Tuning a nanobody against ribosomal silencing factor RsfS

An aspartate, set between a valine and a phenylalanine near the end of a helix, marks this largely acidic site on RsfS from Membranihabitans. All structures here, and all verdicts on whether a change helps binding, come from computation rather than measurement.

Target: MQAKLREKVEYQREELNNFIVDSLQDSKAKDIVKFDLRNLQTPPTDFFIICEADSVTHVKAIAEHVEKDLKVDFHLLPANTDGKNNATWIALDYFTTIVHVFLRETREFYNLEGLWRDAAITEYDNE

Starting nanobody: QVQLVESGGGSVQAGGSLRLSCAASGKISDDYTMGWFRQAPGKEREGVAALLRRIGRTYYADSVKGRFTVSLDNAKNTVYLQMNSLKPEDTALYYCAALESYIEFLRGGGDSGYWGQGTQVTVSA

In silico complex, binder last:
């Protein structure tokens, strides 16, 4: 019972993360990277999924596309969203996974990859 | 209000092909996921292929990737499952379903949505 329940939970997390990546790819987000934070000391969440775009308009569109896909197909709304006003960095908090959509130069400035370098990293192909 | 009717099942030797059809008798929301499921005797029903109508994206069980293709003909209101390179382990009763969302497909279809009565596929060695 407990092992079977934990297997179901792990499937849902991986399926959720894979669906998010598919949604980001559909919206033409670039340089998509997933950070697995679960083995770190005091991680803020289980996963980050990070990507970028070349314009604020595209950053907004990516975030909206992800939200719509998760609402329609996963019946999942974010617990929090941040950064939509200026849209140089939008964060969508889905509890186990935080999606970060950056304007390219903003991603370079904050360097989350450097800050969380001890995380296990998966890189995804553009499109 | 929607009825789904499967057809195209039958018997085939391993390596053969079959095309299943699922005709819908009413309008299905674009937010719905069209899914194919199968159930062999003594086994749990499993999702085989899904087509997300709104975005056109498809998903497949690992056991059928590269062999099966799901598609939609909007003009005929019909969903197809093209099954190539069939194996004896593909033998099952195949069901078509219209589900409220993709998450329902991942959960095995659940109790909601519209379901066909199934069509038998038998693959002999």
């Amino acid at each position: 019972m407990q092992a079977k329940l934990r297997e179901k939970v792990e499937y849902q997390r991986e399926e959720l993360n894979n669906f998010i990546v598919d949604s980001l790819q559909d919206s033409k987000a670039k340089d998509i990277v997933k950070f697995d934070l679960r083995n770190l000391q005091t991680p803020p969440t289980d996963f980050f999924i990070i990507c970028e775009a070349d314009s604020v308009t595209h950053v907004k569109a990516i975030a909206e596309h992800v939200e719509k896909d998760l609402k329609v197909d996963f019946h999942l709304l974010p617990a929090n969203t941040d950064g939509k006003n200026n849209a140089t960095w939008i964060a969508l908090d889905y509890f186990t996974t935080i999606v970060h959509v950056f304007l390219r130069e903003t991603r370079e400035f904050y360097n989350l990859e450097g800050l969380w370098r001890d995380a296990a990293i998966t890189e995804y192909d553009n499109e | 209000q929607v009825q789904l009717v499967e057809s195209g099942g039958g018997s085939v030797q391993a390596g053969g092909s079959l095309r299943l059809s699922c005709a819908a008798s009413g309008k299905i929301s674009d937010d719905y996921t069209m899914g194919w499921f199968r159930q062999a005797p003594g086994k749990e029903r499993e999702g085989v292929a899904a087509l997300l109508r709104r975005i056109g994206r498809t998903y497949y069980a690992d056991s059928v990737k590269g062999r099966f293709t799901v598609s939609l003909d909007n003009a005929k209101n019909t969903v197809y499952l093209q099954m190539n390179s069939l194996k004896p382990e593909d033998t099952a009763l195949y069901y078509c379903a219209a589900l409220e969302s993709y998450i329902e497909f991942l959960r095995g279809g659940g109790d909601s949505g519209y379901w066909g009565q199934g069509t038998q596929v038998t693959v002999s060695a």

Residues are numbered sequentially along each chain, not by an antibody scheme. Every change is made in the nanobody, and each mutant is built from and compared with the best design so far, the incumbent.

1. In CDR2, R54 forms salt bridges with target D69 and D73 and rests against V72 and the like-charged K68, while Y59 touches target F19 and hydrogen-bonds to D22. What do R54H and Y59R do together? The mutant ranks lower and has no reliable pose. Histidine is shorter than arginine and mostly neutral, so lost salt bridges are plausible, but neither change can be blamed individually.

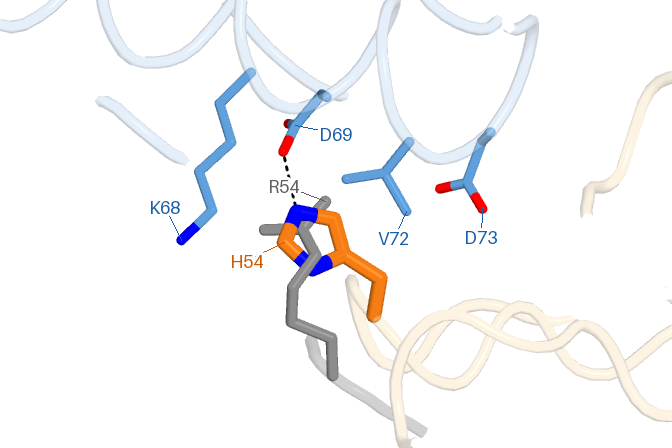
R54H beside target K68, D69, V72 and D73, with the old side chain gray, the new one orange and target residues blue. Each close-up shows one of several predicted models, with close polar atoms joined by dashes; a bond that most other predictions lack is treated as absent in the text.

2. E104 in CDR3 makes no lasting contact with the target. How does the charge reversal E104R fare? Predicted affinity is far lower, and the binder cannot be placed with confidence. Contacts do not explain this; the glutamate may help shape its own loop.

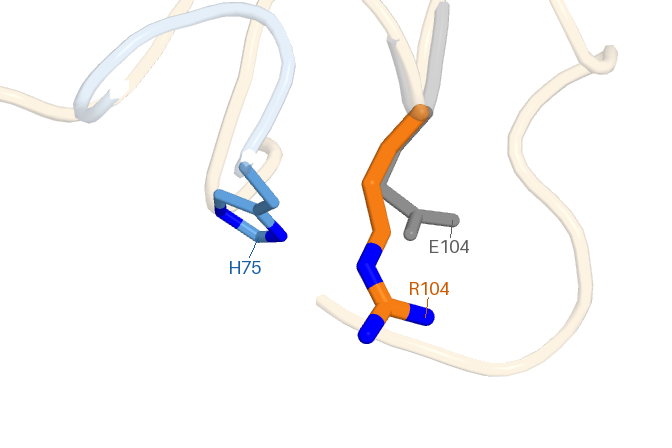
E104R near target H75, overlaid on the earlier design's pose.

3. R107 in CDR3 only grazes target Q12. What follows from R107N? This mutant is predicted to bind more tightly and becomes the incumbent. The smaller, neutral asparagine also just brushes Q12, so the interface offers no clear reason.

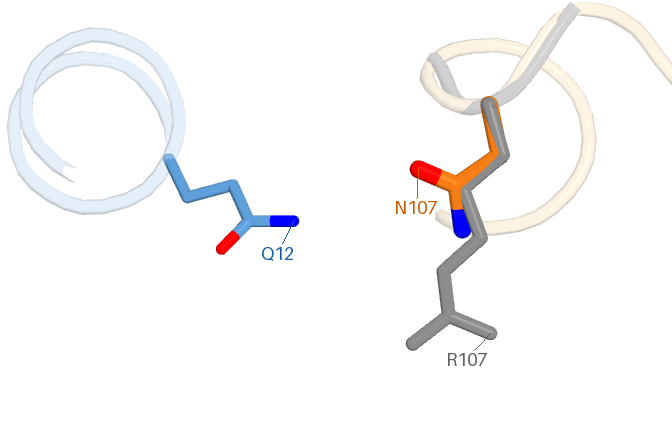
R107N next to target Q12.

4. Y102 in CDR3 lies against target F19, D73 and F74, with a hydrogen bond between its backbone and that of D73. What is the effect of Y102F, which removes the hydroxyl? The change is expected to hurt. Phenylalanine keeps those contacts, but CDR2 shifts: Y59 leaves target F19 and D22 to hydrogen-bond with Y11, while I55 and R57 settle against F19. That rearrangement may contribute.

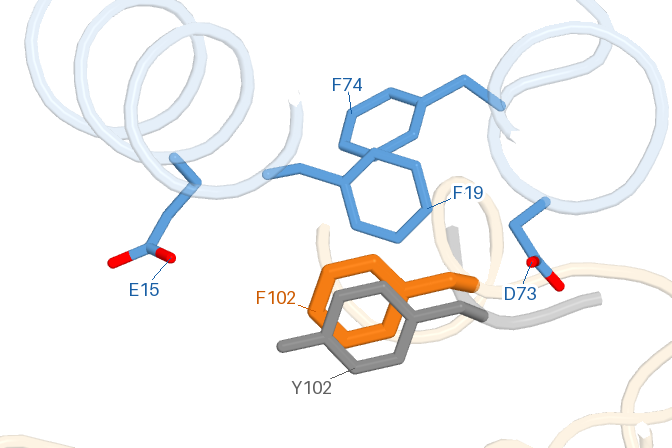
Y102F with target E15, F19, D73 and F74.

5. L52 in CDR2 nestles against target F19 and D73. How does L52R compare? It ranks lower, although arginine keeps both contacts and adds salt bridges to target D69 and D73. Elsewhere, R57 trades its bridge to target D69 for one to D22, S101 and Y102 gain hydrogen bonds, and Y59 loses its hold on F19 and D22. The new charge pairs apparently do not repay the disturbance.

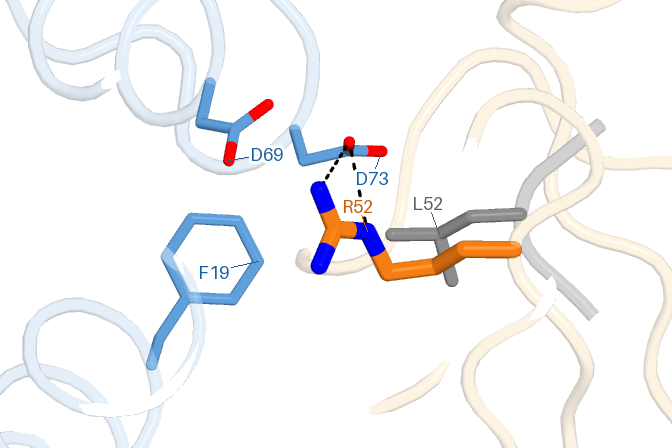
L52R among target F19, D69 and D73.

6. The incumbent still has L52 against target F19 and D73, and its G110, in CDR3, has no regular partner on the target. What about L52R combined with G110R? Predicted affinity is higher, and both changes are carried forward. R52 again bridges to target D69 and D73, R57 turns from D69 to D22 and E127, and S101 hydrogen-bonds to H75. R54 slips off target V72, and Y59 off F19. Since L52R alone ranks lower, G110R makes the difference in this pairing, despite forming no stable contact. It might alter the loop's shape or add attraction to the acidic surface from a distance.

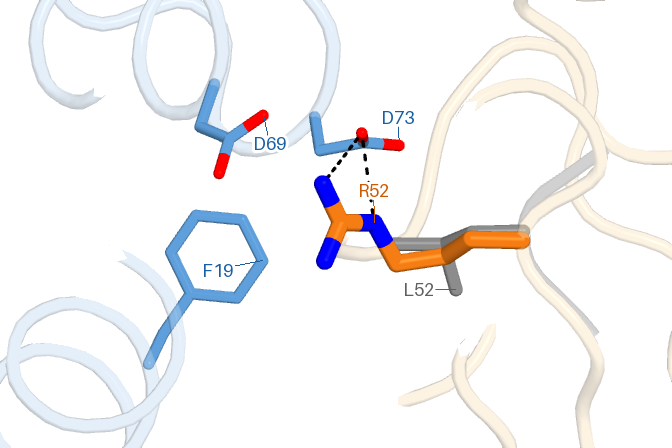
L52R at target F19, D69 and D73.

7. In this incumbent, E104 lightly brushes target H75. Where does E104R rank here? It falls far below the incumbent, again without a dependable pose. So faint a contact hardly explains the drop, but the repeat shows that extra positive charge is not favored everywhere.

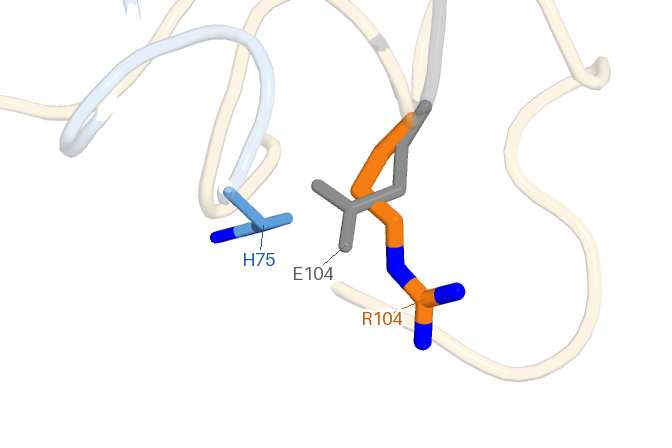
E104R beside target H75.

8. Y102 still sits against target F19, D73 and F74 and hydrogen-bonds to D73 through the backbone. What does Y102F do in this setting? The mutant is predicted to bind much more weakly. Phenylalanine preserves all these contacts, leaving the loss unexplained.

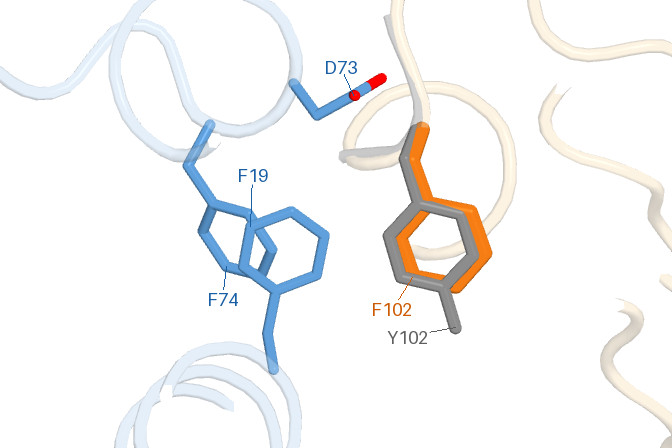
Y102F against target F19, D73 and F74.

9. S101 in CDR3 touches target D73 and hydrogen-bonds to H75. What happens with S101Y? Predicted affinity drops steeply, and no convincing pose emerges. A bulky ring probably cannot fit where the small serine lets the loop approach the target.

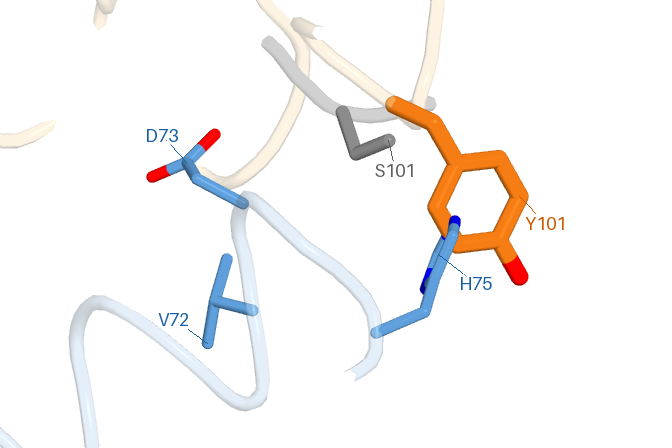
S101Y near target V72, D73 and H75, overlaid on the earlier design's pose.

10. M34 in CDR1 has no consistent target contact, while Y102 meets target F19, D73 and F74. How do M34L and Y102F fare as a pair? They rank far lower, with the binder's placement uncertain. Y102F alone already does poorly in this incumbent, so little can be inferred about M34L.

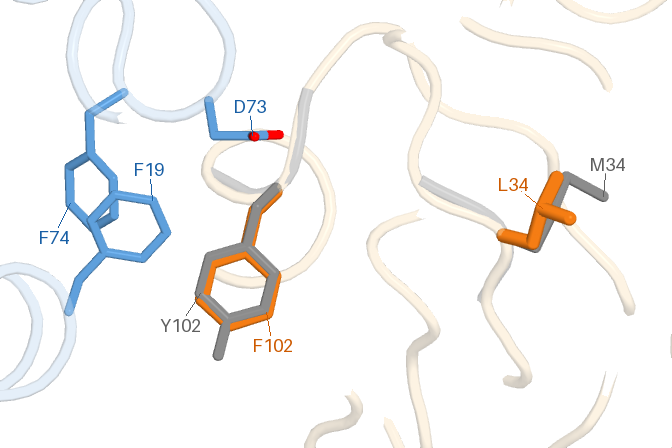
Y102F and M34L, overlaid on the earlier design's pose, with target F19, D73 and F74.

11. I103 in CDR3 leans on target D73 and F74 and makes a backbone hydrogen bond with D73, next to Y102 and its contacts with F19, D73 and F74. What comes of Y102F with I103A? The pair is expected to hurt badly. F102 keeps the tyrosine's contacts, and A103 retains the backbone bond and F74 but no longer packs against D73. Y102F could account for the decline by itself.

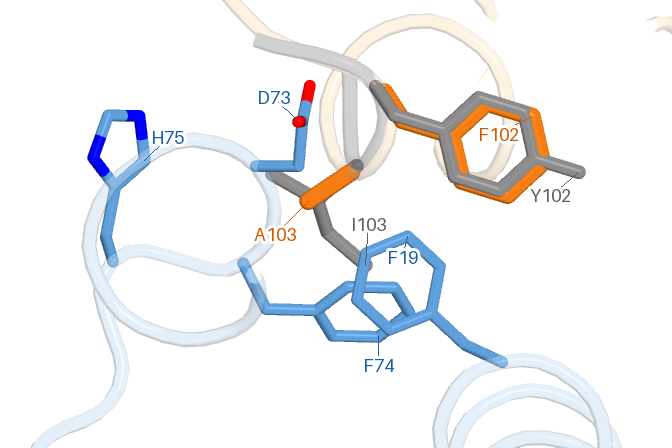
Y102F and I103A with target F19, D73, F74 and H75.

12. R52 lies against target F19 and D73 and forms salt bridges with D69 and D73. What does R52H bring? Binding is predicted to be far weaker, and the pose is unresolved. Histidine likely offers neither arginine's reach and charge nor the hydrophobic fit of the original leucine.

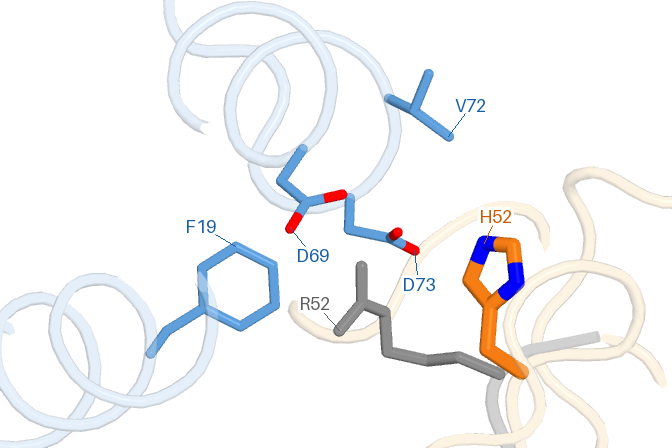
R52H near target F19, D69, V72 and D73, overlaid on the earlier design's pose.

13. F105 in CDR3 makes no sustained contact with the target. How does F105W rank? It ranks higher and takes over as the incumbent. Tryptophan also stays clear of the target, though R57 now packs against target D26. The larger ring may steady the binder's loops, an indirect effect that the contacts cannot confirm.

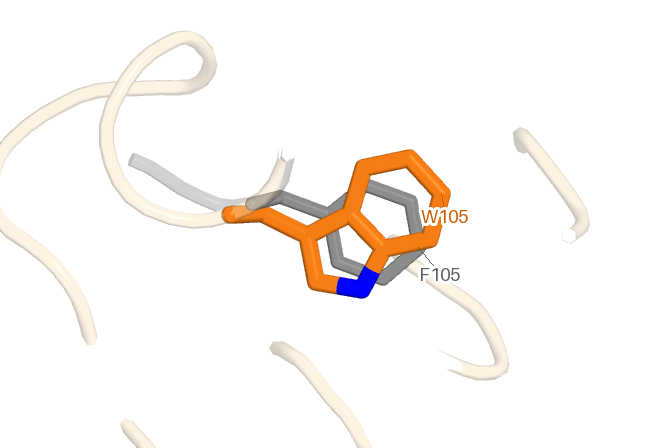
F105W, with no target residue close enough to be drawn.

14. With W105 present, Y102 retains its contacts with target F19, D73 and F74. What is the result of Y102F now? Predicted affinity is about the same, and the incumbent keeps its tyrosine. The ring's contacts persist, and S101 gains a hydrogen bond to the backbone of target V72. Whether the hydroxyl matters seems to depend on the rest of the binder.

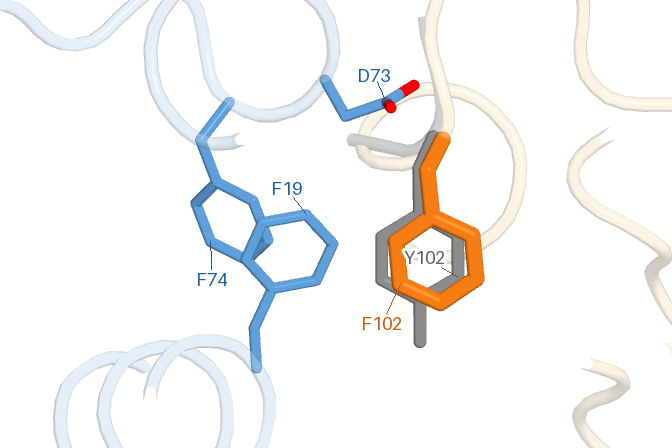
Y102F beside target F19, D73 and F74.

15. R57 in CDR2 rests on target D22 and D26 and forms salt bridges with both and with E127. What does R57Y do? The mutant ranks far lower and lacks a trustworthy pose. A neutral tyrosine cannot form salt bridges with this acidic cluster, which is the likely cause.

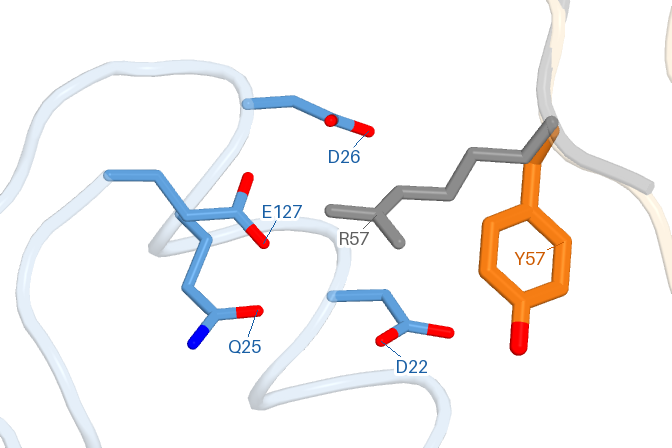
R57Y near target D22, Q25, D26 and E127, overlaid on the earlier design's pose.

16. I103 still touches target D73 and F74, with its backbone bonded to D73. How does I103A fare alone? The ranking is essentially unchanged, and isoleucine stays. Alanine gives up packing against D73 but keeps F74 and the hydrogen bond, suggesting that the backbone matters more here than side-chain bulk.

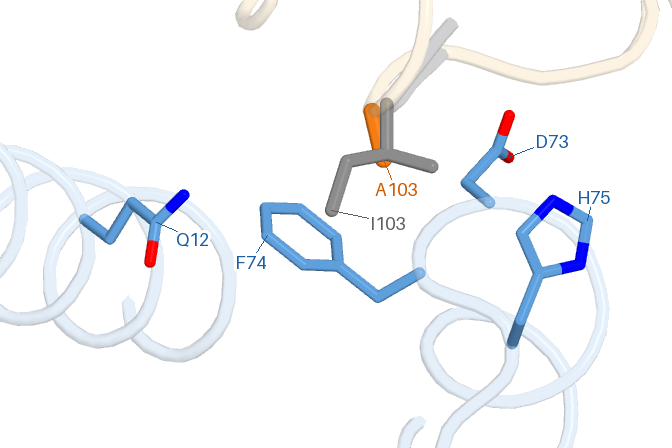
I103A with target Q12, D73, F74 and H75.

The best design overall is the mutant from trial 13, carrying L52R, F105W, R107N and G110R. It ranks far higher than the starting nanobody, and its predicted interface is moderately confident.

Final nanobody: QVQLVESGGGSVQAGGSLRLSCAASGKISDDYTMGWFRQAPGKEREGVAALRRRIGRTYYADSVKGRFTVSLDNAKNTVYLQMNSLKPEDTALYYCAALESYIEWLNGGRDSGYWGQGTQVTVSA

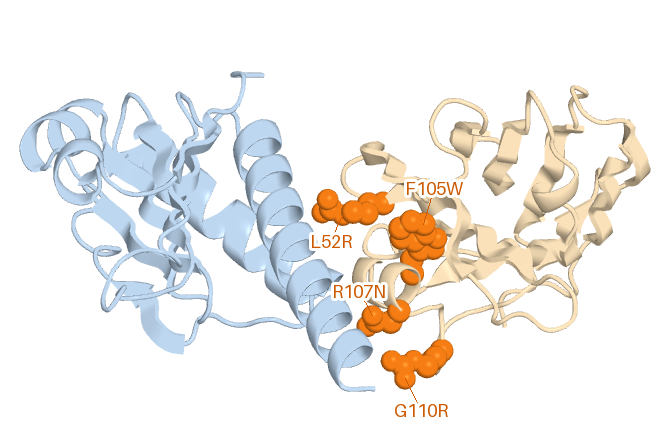
The final complex, with the target pale blue, the binder pale orange and side chains that differ from the start as orange spheres.

The predictions favor a binder that surrounds target D73 and meets the nearby acids with long, positive side chains. In CDR2, that means R57 for target D22, D26 and E127, probably R54 for D69, and R52 for D69 and D73, although R52 is favored over leucine only alongside R110. In CDR3, they favor a small polar residue at 101 for target H75, an aromatic ring at 102 against F19 and F74, and backbone hydrogen bonds from 102 and 103 to D73. Tyrosine is the safer ring, and 103 tolerates alanine in the final design. Binder D31 and L106 add untested contacts, the first with target V72 and the second with E15 and F74.

W105, N107 and R110 are expected to help despite little or no direct contact. The changes to avoid, on these predictions, are histidine at 52, tyrosine at 57 or 101, arginine at 104, and R54H paired with Y59R.